# Substitutions in a nanobody against an antibiotic biosynthesis monooxygenase

The target is an antibiotic biosynthesis monooxygenase from the Terrabacteria group. The site combines a helical surface with a neighboring strand, and both carry charged side chains. All structures and outcomes here are model predictions, so experiments could tell a different story.

Target sequence: MMVLARIRQGDEEQFEAAYAEVTAKVAGTPGHIRDELLRPTADDDRYILLSEWENTAAFLAWEDAPIHKQTTTPLRPYWAGAVERNIHEVAYSLKEI

Starting nanobody (VHH): QVQLVETGGGLVQAGGSLRLSCAASGNSGRVKETGWYRQAPGKQRELVAAIKSSGTITYADSVQGRFTISRDNAKNAVYLQMNSLTPEDTAVYFCNAEIINAKRKYTIMEYWGQGTQVTVSS

Numbering is sequential along each chain, with no antibody scheme applied.

At the start, the binder's CDR3 runs along the target strand, with I108 and E110 making backbone-to-backbone hydrogen bonds to target R85 and V83. Binder K32, E98 and E110 form salt bridges with target D64, K69 and R76, respectively. Framework residues Y37, Q44, R45 and W112 cover the target's helical patch of T73, P74, R76 and P77. Every substitution below is in the binder.

## Round 1: K103→R

Per the model, K103→R probably does not alter affinity for the target. Neither lysine nor arginine makes a lasting target contact from this CDR3 position, and the charge is preserved. The starting design stays.

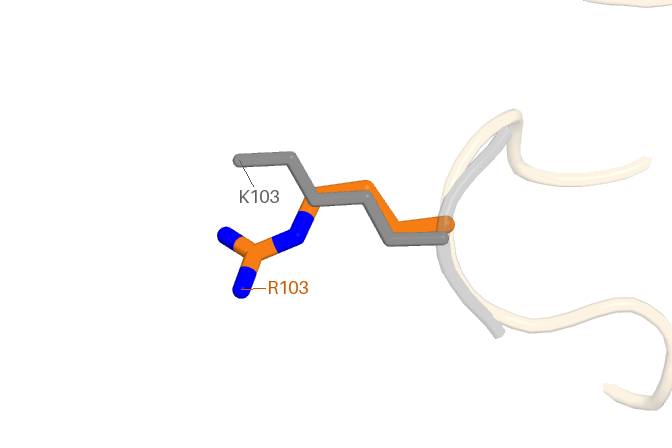
K103→R, with no target residue near enough to draw; close-ups show old side chains in gray, new ones in orange and target residues in blue. Throughout, dashed lines are the polar contacts of just the one model drawn; a bond that most other predictions lack is treated as absent in the text.

## Round 2: E98→R/T107→D/E110→H

Our model estimates that E98→R/T107→D/E110→H greatly diminishes binding, so it is dropped. Beforehand, E98 and E110 pair with target K69 and R76, while T107 hydrogen-bonds to target N86. The variant cannot be placed reliably. Removing two acids that face basic residues is a plausible cause, though the three effects cannot be separated.

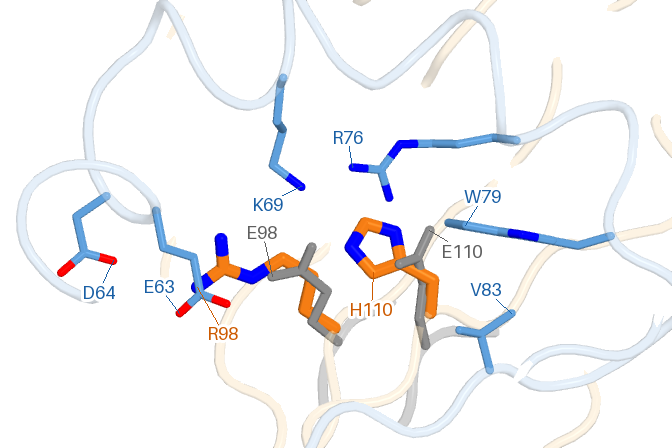
E110→H and E98→R laid onto the earlier pose, with target E63, D64, K69, R76, W79 and V83.

## Round 3: E33→S/E98→K/I108→V

Predicted binding by the E33→S/E98→K/I108→V variant trails that of the starting design, which stays. Originally, E33 grazes target K69, E98 pairs with it, and I108 rests against target R85. The new geometry is uncertain, but a lysine at 98 could repel K69, and the smaller valine may cover less of R85.

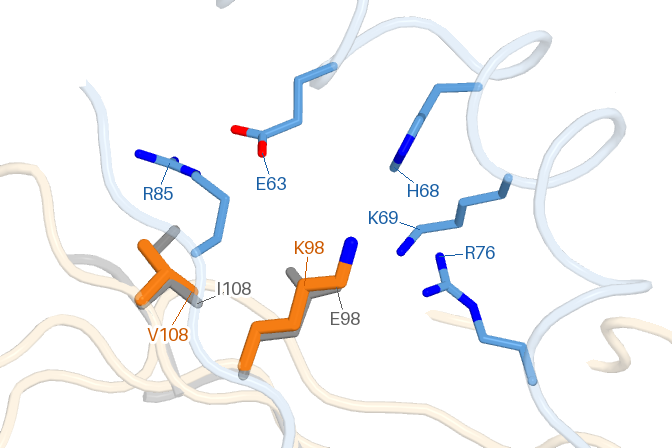
I108→V and E98→K, with target E63, H68, K69, R76 and R85.

## Round 4: Y106→K/I108→P/Y111→H

Y106→K/I108→P/Y111→H against the best design so far: a large predicted binding advantage to the existing design. Y106 normally lies against target T56 and I87, and Y111 against target A82. No dependable pose emerges for the variant. Proline lacks a backbone NH and may disrupt the pairing of 108 with target R85, although either tyrosine's loss could also matter.

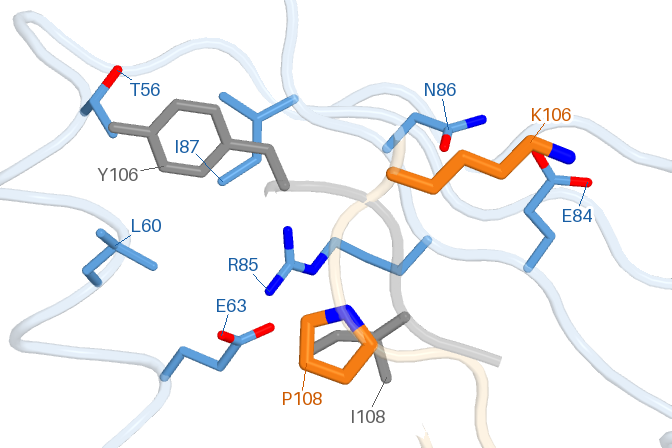
Y106→K and I108→P laid onto the earlier pose, with target residues including T56, R85 and I87.

## Round 5: S28→I/T107→D/I108→F

Per the model, S28→I/T107→D/I108→F probably boosts affinity, and all three substitutions carry forward. Position 28 in CDR1 has no persistent contact either way. T107 packs against target E84 and hydrogen-bonds to N86, whereas D107 packs against N86 and hydrogen-bonds to the I87 backbone. F108 keeps the backbone bond and packing with target R85.

Nearby, binder Y106 gains contact with target L60, and binder M109 with target A82. The loop may be seating better, but this round alone cannot credit one substitution.

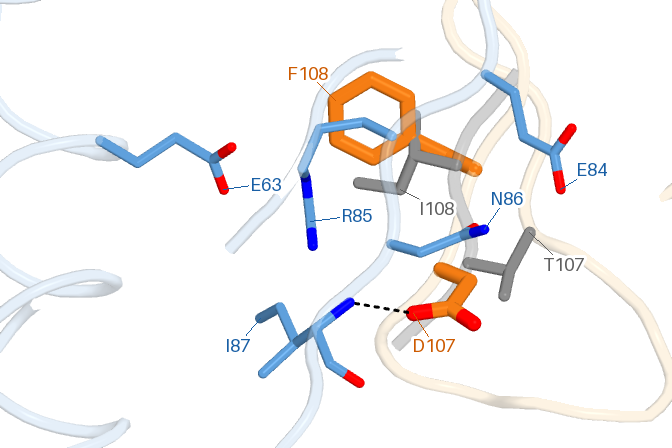
I108→F and T107→D, with target E63, E84, R85, N86 and I87.

## Round 6: E33→F

Our model estimates that E33→F boosts binding, and it is kept. The CDR1 glutamate only brushes target K69, while phenylalanine packs against it. Lysine has a long hydrocarbon stem, so a ring may suit this spot better than a poorly placed opposite charge. Binder E110 loses its packing against target R76 but retains the salt bridge.

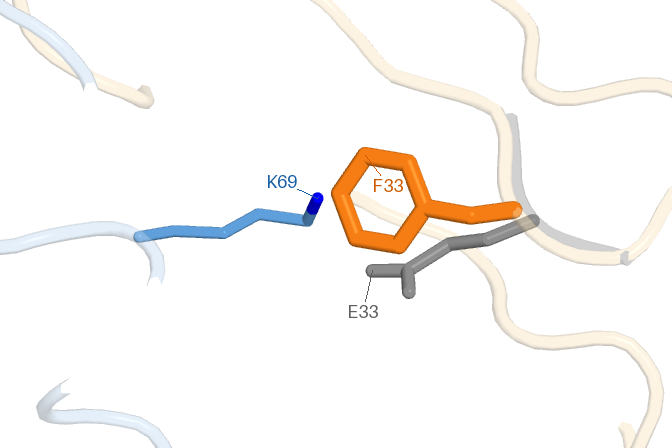
E33→F beside target K69.

## Round 7: Y111→I

Predicted binding by the Y111→I variant falls far behind that of the best design so far, so tyrosine stays. Y111 sits against target A82, and the variant has no trustworthy pose. A β-branched side chain may be a poor replacement for the flat ring, but that contact hardly explains so large a loss.

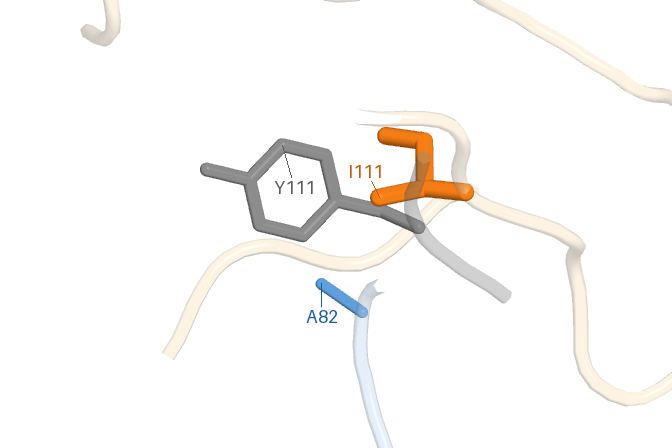
Y111→I beside target A82.

## Round 8: R104→N/E110→Q/Y111→M

Comparing R104→N/E110→Q/Y111→M with the best design so far, computed binding strongly favors the existing design. R104 only skims target I87 and H88, while E110 bridges to target R76 and hydrogen-bonds to W79. The variant's placement is unresolved. Neutralizing 110 and removing the ring beside target A82 are both reasonable suspects.

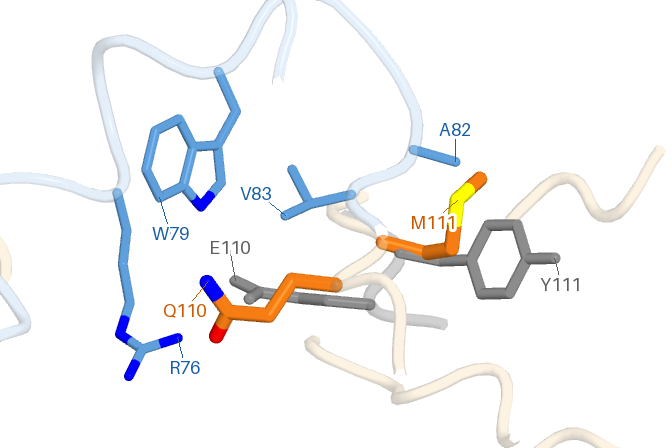
E110→Q and Y111→M laid onto the earlier pose, with target R76, W79, A82 and V83.

## Round 9: D107→R

Per the model, D107→R probably lowers affinity sharply, and it is discarded. Aspartate fits against target N86 and hydrogen-bonds to the I87 backbone. Arginine's contacts cannot be assigned with confidence, but a long, positive side chain may be unable to reproduce that close arrangement.

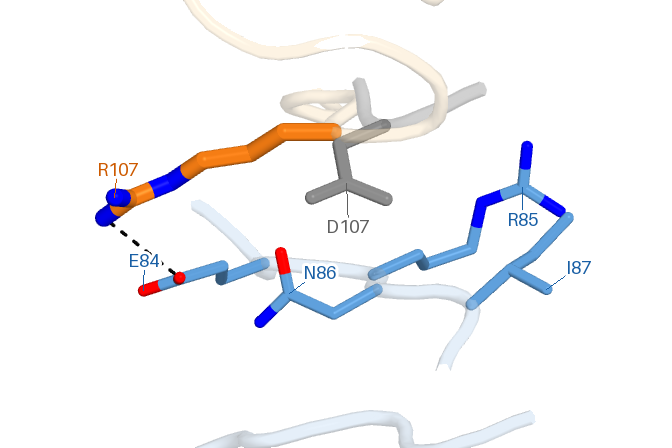
D107→R, with target E84, R85, N86 and I87.

## Round 10: F108→I

Our model estimates that F108→I diminishes binding, so phenylalanine stays. Both residues keep the backbone bond and packing with target R85. With isoleucine, however, binder M109 loses its packing against target V83, and binder K32 sits near the like-charged R85. This reversion isolates part of round 5 and suggests that the ring helps position its neighbors.

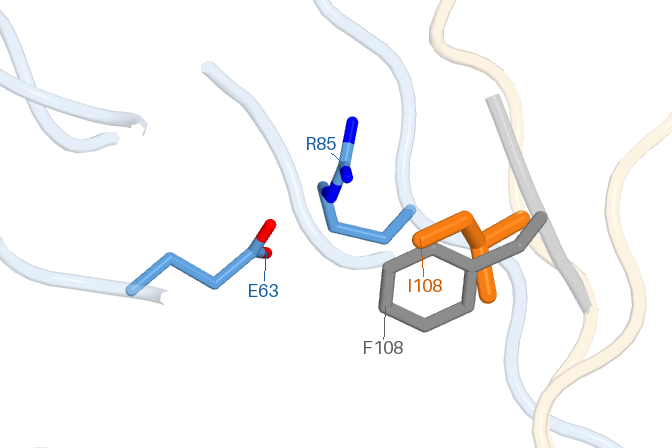
F108→I, with target E63 and R85.

## Round 11: D107→W

Modelled binding by the D107→W variant trails far behind that of the best design so far, and aspartate is retained. No reliable pose shows what replaces its contacts with target N86 and I87. Together with round 9, this suggests that bulky side chains fit poorly here, or that the acid itself matters.

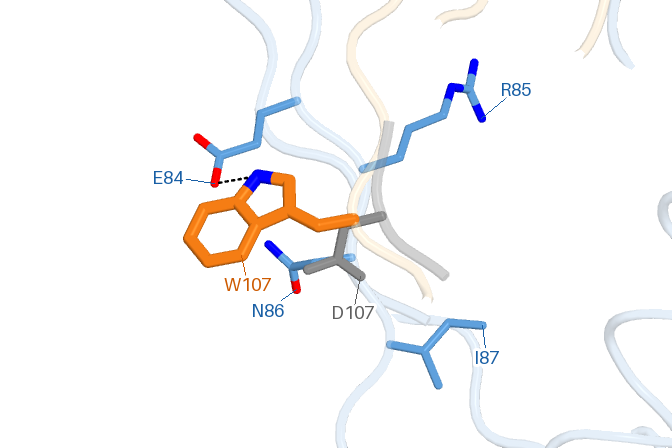
D107→W, with target E84, R85, N86 and I87.

## Round 12: Y106→N

Y106→N against the best design so far: the predicted binding advantage goes to the variant, which carries forward. Asparagine gives up tyrosine's packing against target T56, L60 and I87, keeping only the backbone hydrogen bond to R85. The contacts do not explain the gain, a reminder that more packing need not mean a better design.

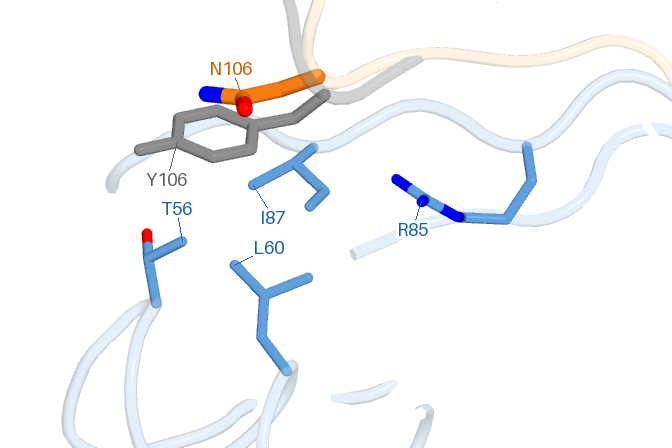
Y106→N, with target T56, L60, R85 and I87.

## Round 13: K52→Y

Per the model, K52→Y probably leaves affinity about the same, so lysine stays. This CDR2 position trades a hydrogen bond to the target D64 backbone for glancing contacts with D64, P66 and K69. Binder Y37, L47 and F108 gain packing against target R76, K69 and E63, respectively, while E110 loses its bond to target W79 and its packing against V83. The gains and losses may cancel.

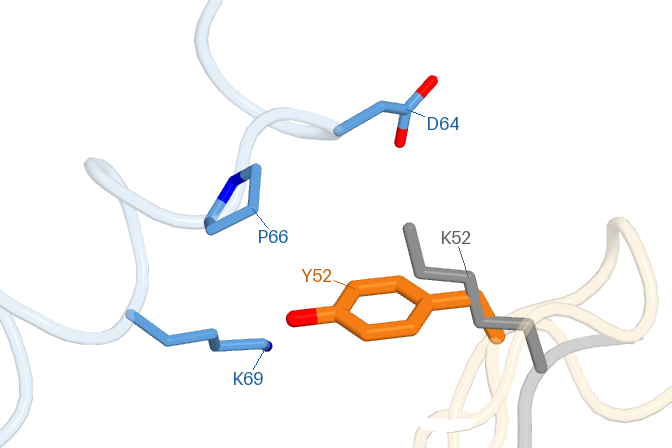
K52→Y, with target D64, P66 and K69.

## Round 14: I100→Y

Our model estimates that I100→Y makes no real difference to binding, and it is not adopted. Although position 100 is in CDR3, neither side chain engages the target consistently, which probably explains the tolerance.

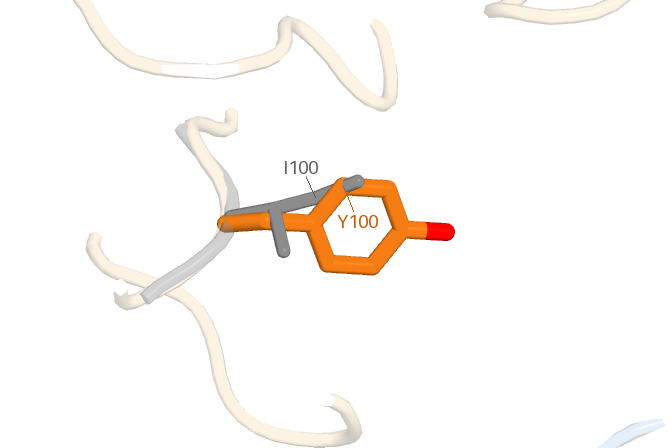
I100→Y, with no target residue near enough to draw.

## Round 15: E110→L

Predicted binding by the E110→L variant is far weaker than that of the best design so far, so glutamate stays. E110 makes a salt bridge with target R76, a hydrogen bond to W79, and both packing and a backbone bond with V83. The variant's pose is uncertain, but leucine cannot supply polar side-chain interactions. Their loss is the likely cost, consistent with rounds 2 and 8.

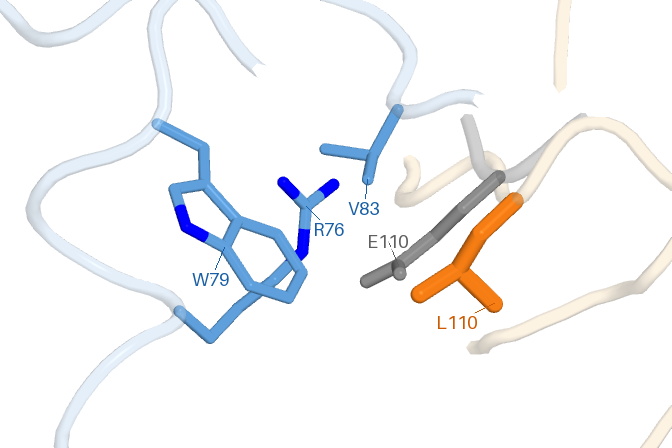
E110→L, with target R76, W79 and V83.

## Round 16: K103→R

K103→R against the best design so far, now in a changed background, gives a tie in computed binding. As in round 1, neither residue holds a contact with the target, and lysine remains.

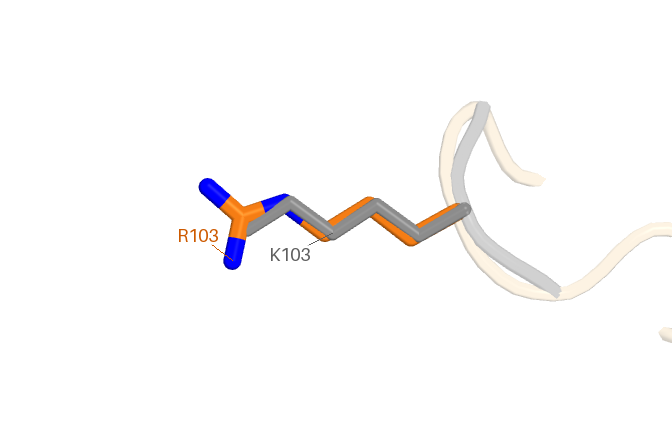
K103→R, with no target residue within drawing range.

## Round 17: K32→L

Per the model, K32→L probably lowers affinity by a large margin, and it is rejected. This CDR1 lysine bridges to target E63 and D64, whereas leucine finds no stable partner. Binder K52 picks up a salt bridge with D64, apparently too little to replace a positive charge at 32.

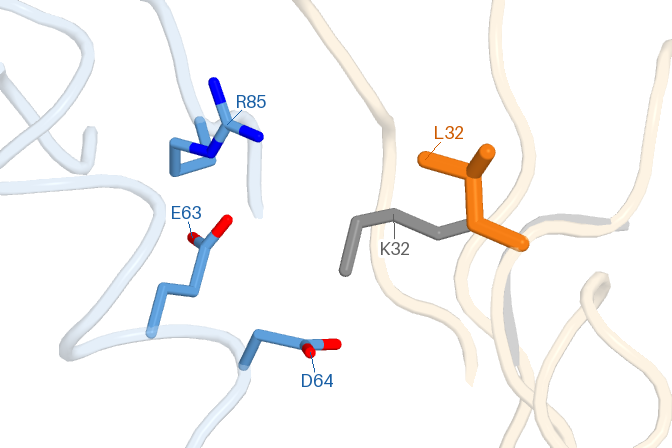
K32→L, with target E63, D64 and R85.

## The resulting design: S28→I/E33→F/Y106→N/T107→D/I108→F

The best design overall comes from round 12. It is predicted to bind far better than the start, with moderate confidence in the modelled interface. In that structure, binder R104 also forms a salt bridge with target E84.

Final sequence: QVQLVETGGGLVQAGGSLRLSCAASGNIGRVKFTGWYRQAPGKQRELVAAIKSSGTITYADSVQGRFTISRDNAKNAVYLQMNSLTPEDTAVYFCNAEIINAKRKNDFMEYWGQGTQVTVSS

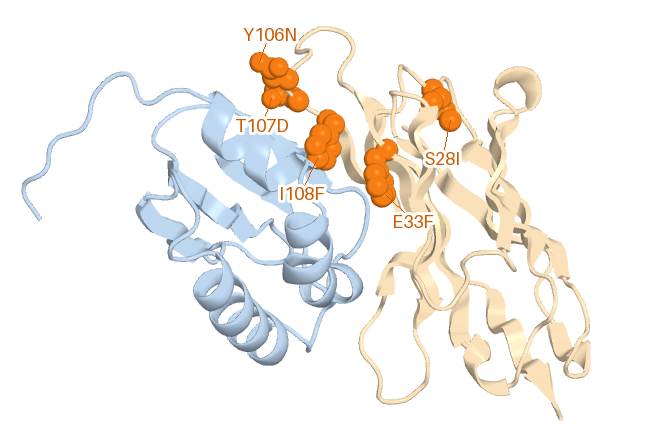
The whole final complex, with the target in pale blue, the binder in pale orange and side chains that differ from the start as orange spheres.

## What this target wants from a binder

The predictions favor a CDR3 whose backbone pairs with target V83 and R85, supported by well-placed charges. The clearest cases are binder K32 facing target E63 and D64, and binder E110 facing target R76 and W79. An acid at 98 opposite target K69 also looks useful, though it is only changed alongside other residues.

The model prefers aromatic rings at binder 33, 108 and 111, against target K69, R85 and A82, and small polar residues at 106 and 107, here asparagine and aspartate. The framework contacts with the helical patch persist, but their importance is untested.

The predictions argue against hydrophobic replacements for K32 or E110, bulky residues at 107 and losing the ring at 111. Less directly, they disfavor a positive charge at 98 and proline at 108. The substitutions tried at 100 and 103, which lack lasting target contacts, offer no predicted gain.